# A nanobody against a Pseudomonas I78 peptidase inhibitor

The surface this nanobody covers is one face of a helix, mixing charged and nonpolar side chains, together with the loop after it and a neighbouring strand. It belongs to a peptidase inhibitor I78 family protein from Pseudomonas. All structures are predicted, and effects on binding are judged from those computed interfaces, not measured.

Target sequence: MREDGPAHVGPSNFNRKNTMTNEEVLRTLAHLVGTPYAPALKDTIRTLTGRTRVVGPNEMCTREYDVERIQIKAGADLLIQGFDFN

Starting nanobody: QVQLVESGGGLVQSGDSLRLSCTASGRTDGISTMGWYRQAPGKRRELVADIARGGTTNYADSVKGRFTISRDNTKDTVYLQMNSLKPEDTAVYYCNALDSRRLRLYWGKGTQVTVSS

Here is the predicted structure of the unmutated complex.
Amino acid sequence: MREDGPAHVGPSNFNRKNTMTNEEVLRTLAHLVGTPYAPALKDTIRTLTGRTRVVGPNEMCTREYDVERIQIKAGADLLIQGFDFN
Amino acid sequence: QVQLVESGGGLVQSGDSLRLSCTASGRTDGISTMGWYRQAPGKRRELVADIARGGTTNYADSVKGRFTISRDNTKDTVYLQMNSLKPEDTAVYYCNALDSRRLRLYWGKGTQVTVSS
Repeated sequence: MREDGPAHVGPSNFNRKNTMTNEEVLRTLAHLVGTPYAPALKDTIRTLTGRTRVVGPNEMCTREYDVERIQIKAGADLLIQGFDFN
Repeated sequence: QVQLVESGGGLVQSGDSLRLSCTASGRTDGISTMGWYRQAPGKRRELVADIARGGTTNYADSVKGRFTISRDNTKDTVYLQMNSLKPEDTAVYYCNALDSRRLRLYWGKGTQVTVSS
């Protein structure tokens, strides 16, 4: 919840870049569902969300649980099915 | 853990109305937002409208004034009333549900809406 509404003006806007919630991430990335995965998509997702840790389908990642790490899910056909946070 | 079943699509003429519905089943206790996306051939899937459990709605500019989203929380069902349909509304319409507790988006299989001139 980083939307301050129409009445909120002034310098508070400069603090937005690292505040996207996981809900907002899911909504921002929803249009990618049904599209083919390619490795370059990780950089696009980083740009769209401000998240640095993005893991593609079938990639190895650390065993650490990270609620901010975006896991891309895809089927055997490499079409994107969704996104998890782990 | 959540299944979404859409109904109400079909072939209609320009100017006609259709009503879509979508019912969620399974572990629905965390669902906060339900809504509709659409995808025409060769285009990206786009938001049409969504509605929060508390009733707050959001609409794409292209459908404002023509489409109305509503929700029955006792049935976990979302409705999209589509009036004044145009050929450019032709698409597969996908039901969508956000589970805010589990941080997961669920998608239906989609229902085809075709609007002929």

Numbering is sequential along each chain and follows no antibody scheme. At the start, the binder's third variable loop, CDR3, supplies much of the interface. Its L98 and S100 meet target E23, L103 lies against target N22 and F85, R104 forms a salt bridge with target D84, and L105 covers target L26 and A30. Binder framework residues Y37, R44 and W107 meet the target around A30, H31 and V33. Each variant is built from the baseline, the best design so far, and compared with it.

## CDR3 along the target helix

The first variant carries L98→D and S100→L. Once these replacements are introduced, the nanobody becomes a weaker predicted binder. In the baseline, binder L98 packs against target E23 and S100 hydrogen-bonds to it, but the variant cannot be placed reliably. Aspartate may repel the glutamate, and a leucine side chain cannot supply the hydrogen bond. The starting design remains the baseline.

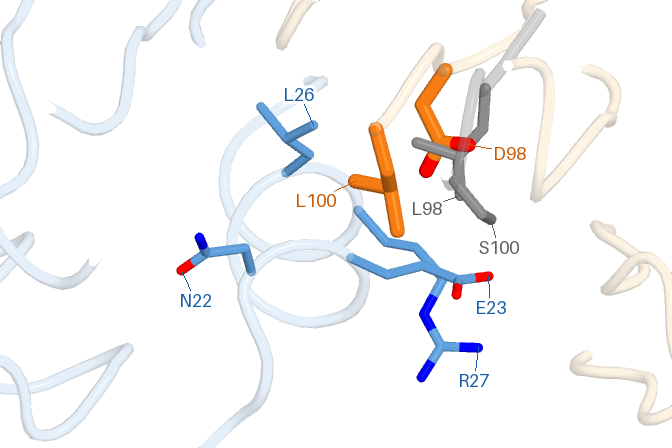
Binder L98→D and S100→L, with old side chains gray, new ones orange, and target N22, E23, L26 and R27 blue. These views use one predicted model apiece and draw its polar contacts as dashes; only those that persist from model to model count as bonds in the text.

Next, N58→S in CDR2 joins R101→G, R104→T and L105→I in CDR3. The predicted affinity of this combination trails that of the baseline, so it is dropped. Binder N58 and R101 have no steady target contact to lose. Threonine, however, cannot keep the salt bridge to target D84, and isoleucine, branching closer to the backbone than leucine, may fit target L26 and A30 differently. With no dependable pose, the cause stays open.

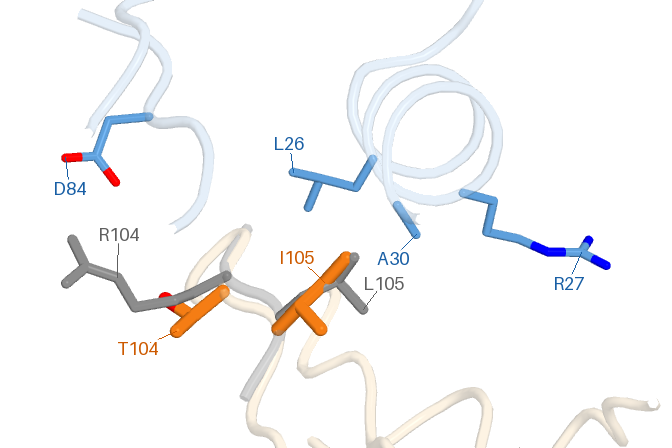
Binder R104→T and L105→I beside target L26, R27, A30 and D84.

Here's the takeaway for T33→V, L98→D, S100→E and L105→M: predicted binding deteriorates. Baseline T33, in CDR1, only grazes target R27, while L105 rests on target L26 and A30. The new contacts are uncertain, but placing acids at binder positions 98 and 100, both beside target E23, plausibly causes repulsion. None of the replacements is kept.

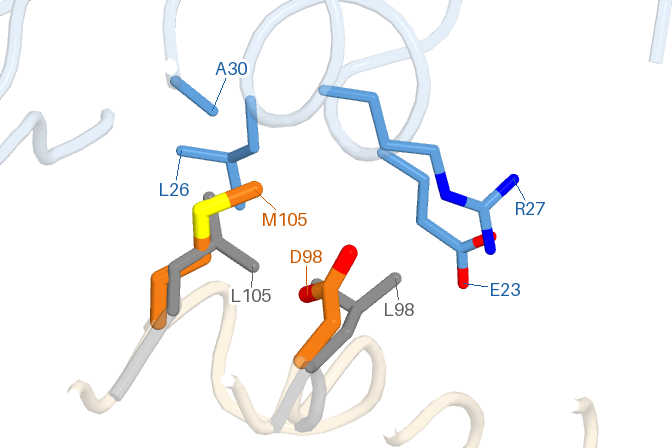
Binder L98→D and L105→M, laid onto the baseline pose, with target E23, L26, R27 and A30.

Pairing L98→F with S100→L seems to diminish modelled affinity, and the baseline stands. Both binder positions originally touch target E23, and the variant has no well-defined placement. A bulkier ring and the loss of serine's hydroxyl may leave that charged target residue in overly greasy surroundings.

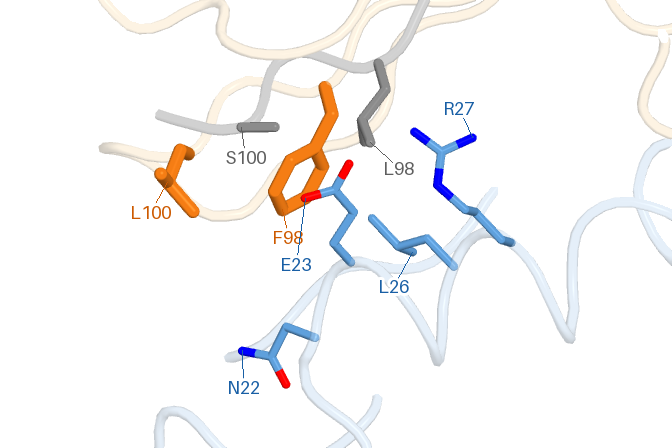
Binder L98→F and S100→L near target N22, E23, L26 and R27.

## Between the target's helix and strand

For the variant with T33→V, L98→F, R104→K and L105→T, the interface is predicted to bind about as well as before, so the baseline is retained. The pose nevertheless shifts. Binder F98 reaches beyond target E23 to N22, L26 and F85, K104 preserves the salt bridge to target D84, and binder V33 brushes target E23. Binder T105 keeps target L26, leaves A30, and hydrogen-bonds to the backbone of F83 and, through its own backbone, to D84.

Elsewhere, binder D50 gains a salt bridge to target R27, while L103 gains packing on target V67 and a backbone hydrogen bond with F85. In exchange, binder S100 loses its hydrogen bond to target E23 and L103 leaves target N22. New contacts need not add up to a net gain.

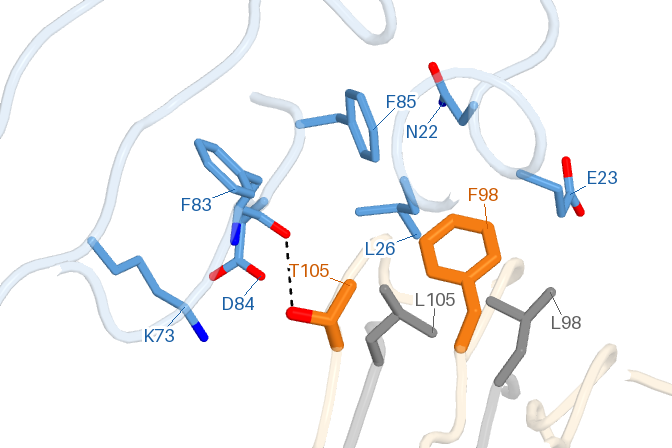
Binder L98→F and L105→T among target N22, E23, L26, K73, F83, D84 and F85.

Taken on its own, the variant with L98→K and L105→I may well bind less tightly than the baseline, according to the prediction. Lysine might look like a natural partner for target E23, yet no reliable pose emerges. Losing leucine's shape there, or over target L26 and A30, could outweigh any attraction. Both leucines stay.

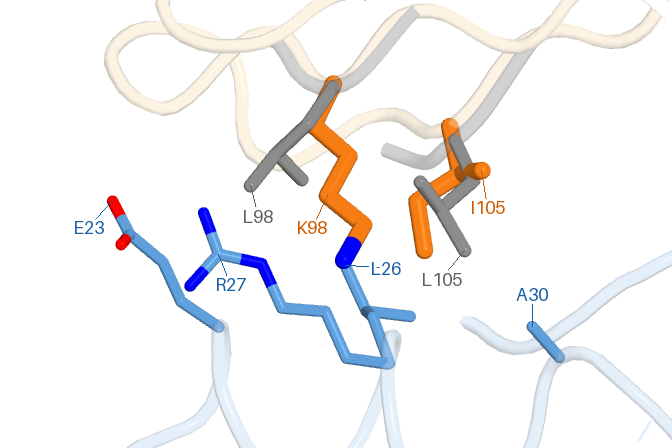
Binder L98→K and L105→I, overlaid on the baseline pose, with target E23, L26, R27 and A30.

Once L98→R and L103→R are introduced, the nanobody is expected to bind more weakly, and the pair is discarded. The original leucines pack against target E23 and against target N22 and F85, respectively; where the arginines sit is unresolved. Burying charged groups is costly, which may matter at these packing positions.

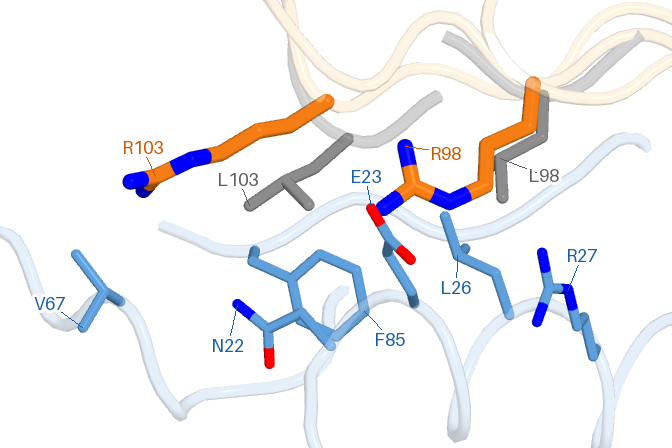
Binder L98→R and L103→R, laid onto the baseline pose, near target N22, E23, L26, R27, V67 and F85.

The computed affinity conferred by G54→D and L98→F falls below that of the baseline, which again stands. Binder G54, in CDR2, has no steady target contact, and L98's packing on target E23 gives way to an uncertain pose. Phenylalanine is tolerated at 98 in the earlier shifted complex, so its effect may depend on the accompanying replacements.

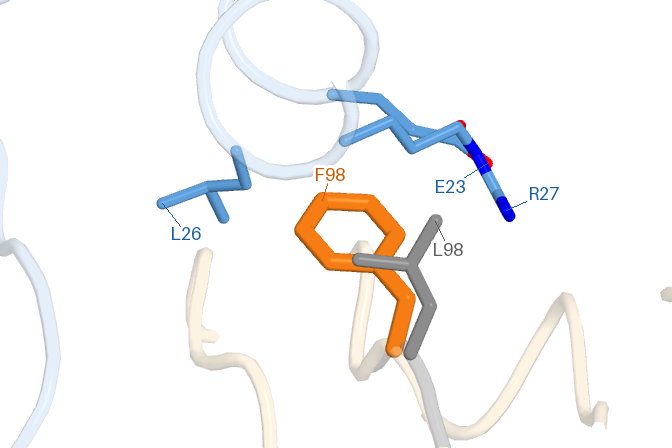
Binder L98→F beside target E23, L26 and R27.

## Around target R27 and the CDR3 contacts

Here's the takeaway for T33→W and L103→S: predicted binding improves greatly. Where binder T33 only grazes target R27, W33 packs against it. Binder D50 also gains a salt bridge to that arginine, and L98 gains packing on it. Meanwhile, binder S103 keeps target F85 but loses N22.

A broad indole ring suits arginine's flat, charged end and its aliphatic stem, so enclosing target R27 is a plausible explanation, although neither replacement is tested separately. This variant becomes the baseline.

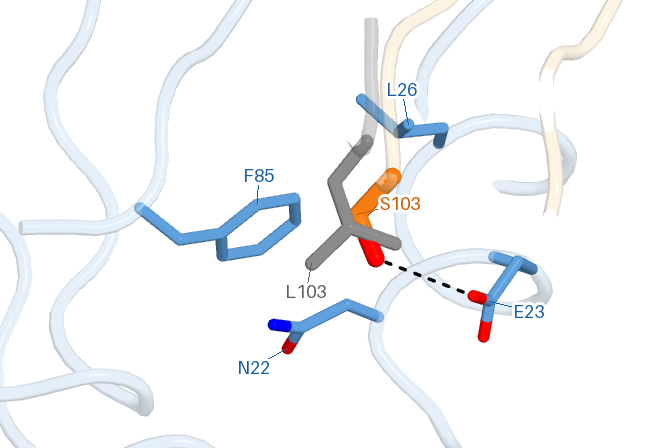
Binder L103→S with target N22, E23, L26 and F85.

Combining D50→L in CDR2 with R104→G seems to diminish predicted affinity sharply. The new side chains cannot make the baseline's salt bridges, from binder D50 to target R27 and from binder R104 to target D84, and no trustworthy pose remains. Either loss could contribute, as could glycine's flexibility. Neither replacement is carried forward.

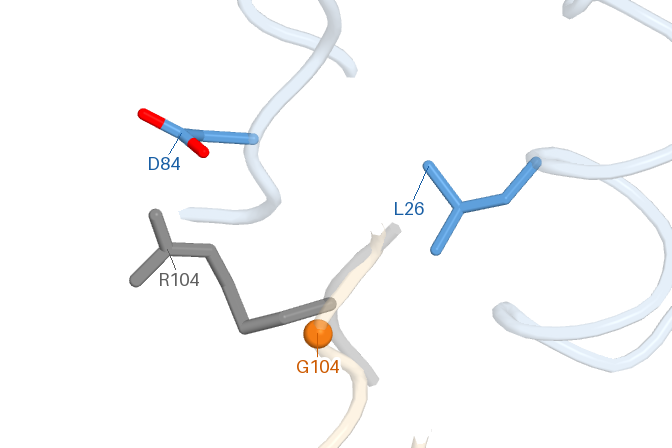
Binder R104→G, overlaid on the baseline pose, with target L26 and D84.

For the variant with W33→F, L98→I, S100→Y and S103→A, the modelled interface binds far worse, leaving the baseline unchanged. In that baseline, W33 lies against target R27, L98 spans target E23, L26 and R27, S100 skims target E23, and S103 touches target F85. The variant's contacts are unresolved. A smaller ring at 33 and different branching at 98 may loosen the packing around the arginine, but the other replacements could matter too.

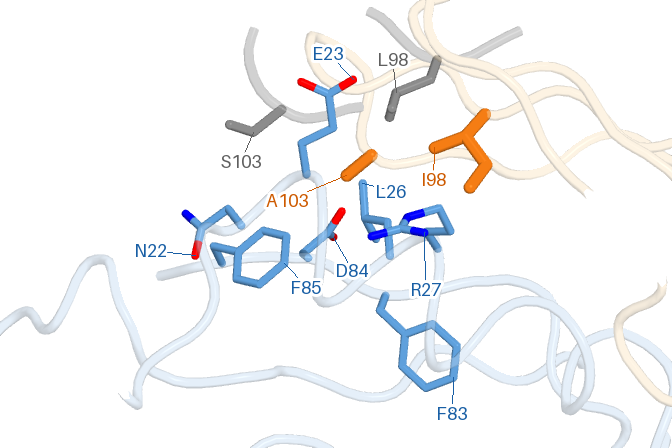
Binder L98→I and S103→A near target N22, E23, L26, R27, F83, D84 and F85.

Taken by itself, the variant with S100→I and L105→I may well bind far less tightly than the baseline, the prediction suggests. Binder S100's light touch on target E23 and L105's packing on target L26 give way to no settled pose. Isoleucine offers the glutamate no polar partner, and its branching might strain CDR3 at either position. The variant is set aside.

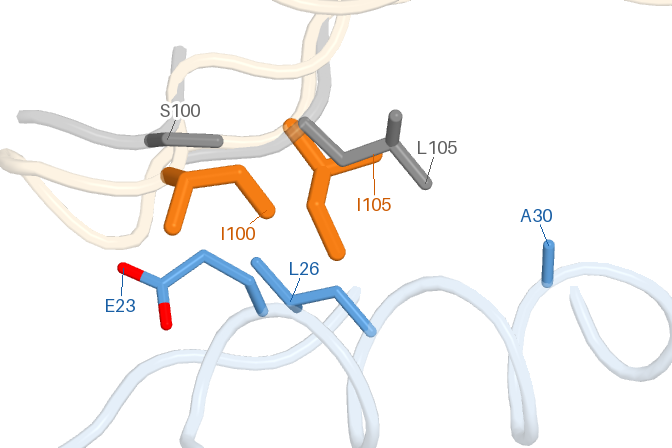
Binder S100→I and L105→I, laid onto the baseline pose, with target E23, L26 and A30.

Once W33→E and L98→F are introduced, the nanobody becomes a much weaker predicted binder, so the baseline holds. Both original residues pack against target R27, and the variant cannot be positioned with confidence. Glutamate could in principle pair with arginine, but it gives up tryptophan's broad surface and might repel binder D50, which already serves that purpose.

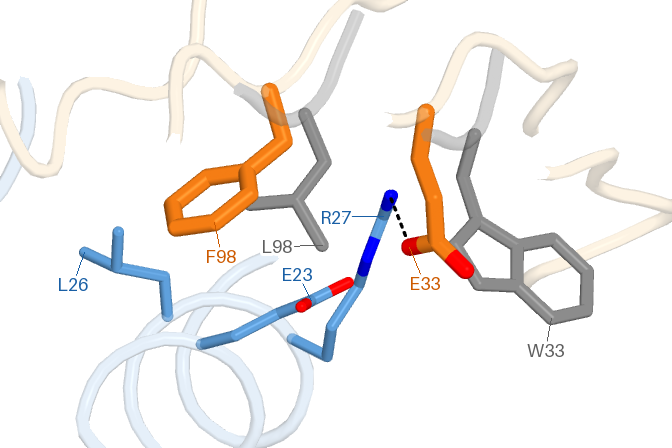
Binder W33→E and L98→F beside target E23, L26 and R27.

## Around target N22 and E23

The predicted affinity conferred by S100→R and R104→T exceeds that of the baseline. Binder R100 packs against target E23, which serine only skims, and binder S32 gains a hydrogen bond to the same glutamate. Binder T104 gives up the salt bridge to target D84 and just brushes L26. That bridge thus appears dispensable here, perhaps because a long, positive side chain near E23 compensates. Both replacements enter the baseline.

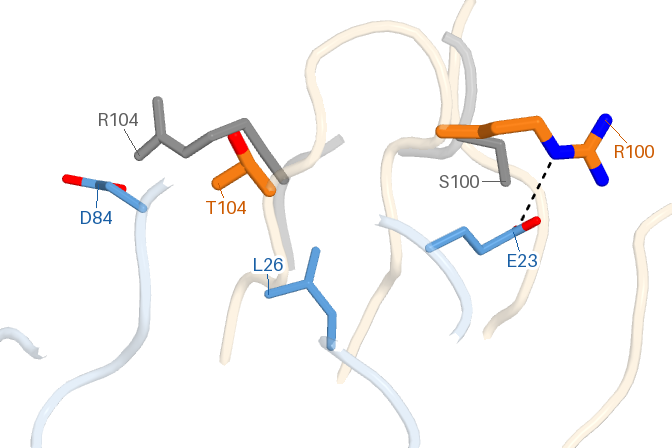
Binder S100→R and R104→T with target E23, L26 and D84.

Here's the takeaway for R100→K and S103→Q: computed binding holds roughly steady. Binder K100 packs on target E23 as arginine does, consistent with their similar reach and shared charge. Binder Q103 trades serine's contact with target F85 for one with N22. With no clear gain, the baseline keeps R100 and S103.

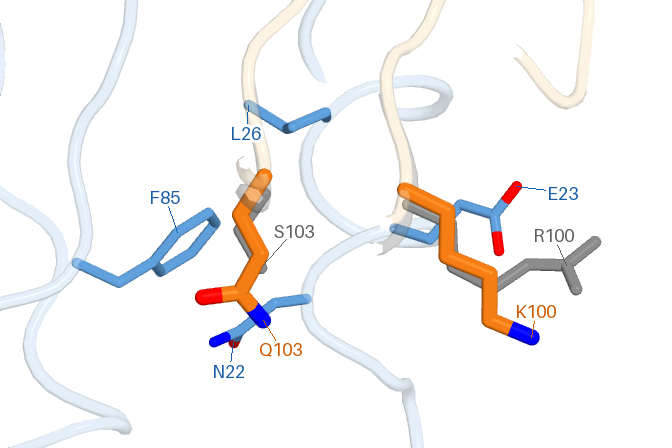
Binder R100→K and S103→Q near target N22, E23, L26 and F85.

Together, D29→S, R53→S, G54→S and S103→L seem to enhance predicted affinity, and all pass into the baseline. The restored binder L103 reaches target N22 as well as F85, and framework Y37 gains packing on target H31. Leucine plausibly fills the space between helix and strand better than serine. Binder positions 29, 53 and 54, in CDR1 and CDR2, make no steady target contact before or after, though they could act indirectly.

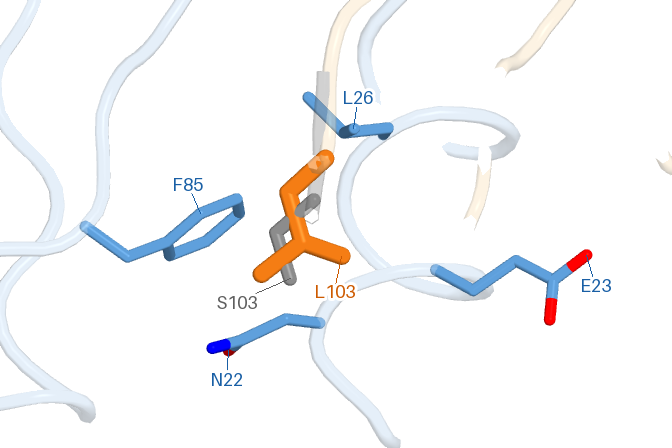
Binder S103→L with target N22, E23, L26 and F85.

For the variant with W33→Y and R100→S, the interface is predicted to bind worse, and neither replacement is kept. Binder Y33 retains packing on target R27, adds a hydrogen bond to it, and touches target E23. Binder R100, which in this baseline both packs on E23 and forms a salt bridge with it, gives way to a serine hydrogen bond. The new hydrogen bonds may not repay the lost charge pairing or the smaller ring.

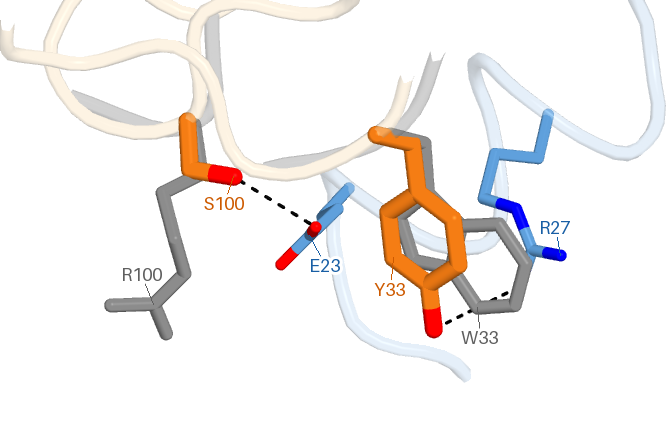
Binder W33→Y and R100→S beside target E23 and R27.

## The interface as a whole

The best design overall carries D29→S, T33→W, R53→S, G54→S, S100→R and R104→T, with position 103 back at its original leucine. Its interface is modelled with confidence, and its predicted binding is far better than the starting nanobody's.

Final nanobody: QVQLVESGGGLVQSGDSLRLSCTASGRTSGISWMGWYRQAPGKRRELVADIASSGTTNYADSVKGRFTISRDNTKDTVYLQMNSLKPEDTAVYYCNALDRRRLTLYWGKGTQVTVSS

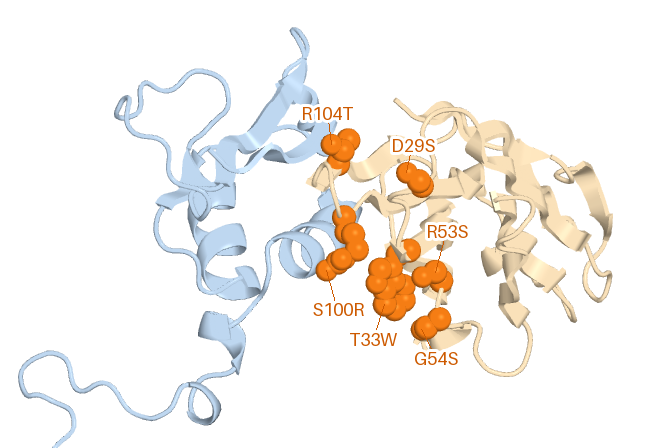
The final complex, with the target pale blue, the binder pale orange, and side chains that differ from the start as orange spheres.

The predictions favor a binder that gives the target helix's charged residues both packing and an opposite charge. Target R27 is met by a large aromatic at binder position 33, an acid at 50 and leucine at 98. Target E23 is met by a long, positive side chain at 100 and a hydrogen bond from binder S32. Around them, binder L103 spans target N22 and F85, L105 covers target L26 and A30, and framework Y37, R45 and W107 pack around target A30, H31 and V33.

The predictions disfavor combinations that put a charge at binder position 98, put an acid or a bulky uncharged residue at 100, or give up W33 or D50. No variant replacing L98 or L105 improves on its baseline, whereas the salt bridge to target D84 can be spared. Because replacements always come in groups, these preferences are inferences from combinations.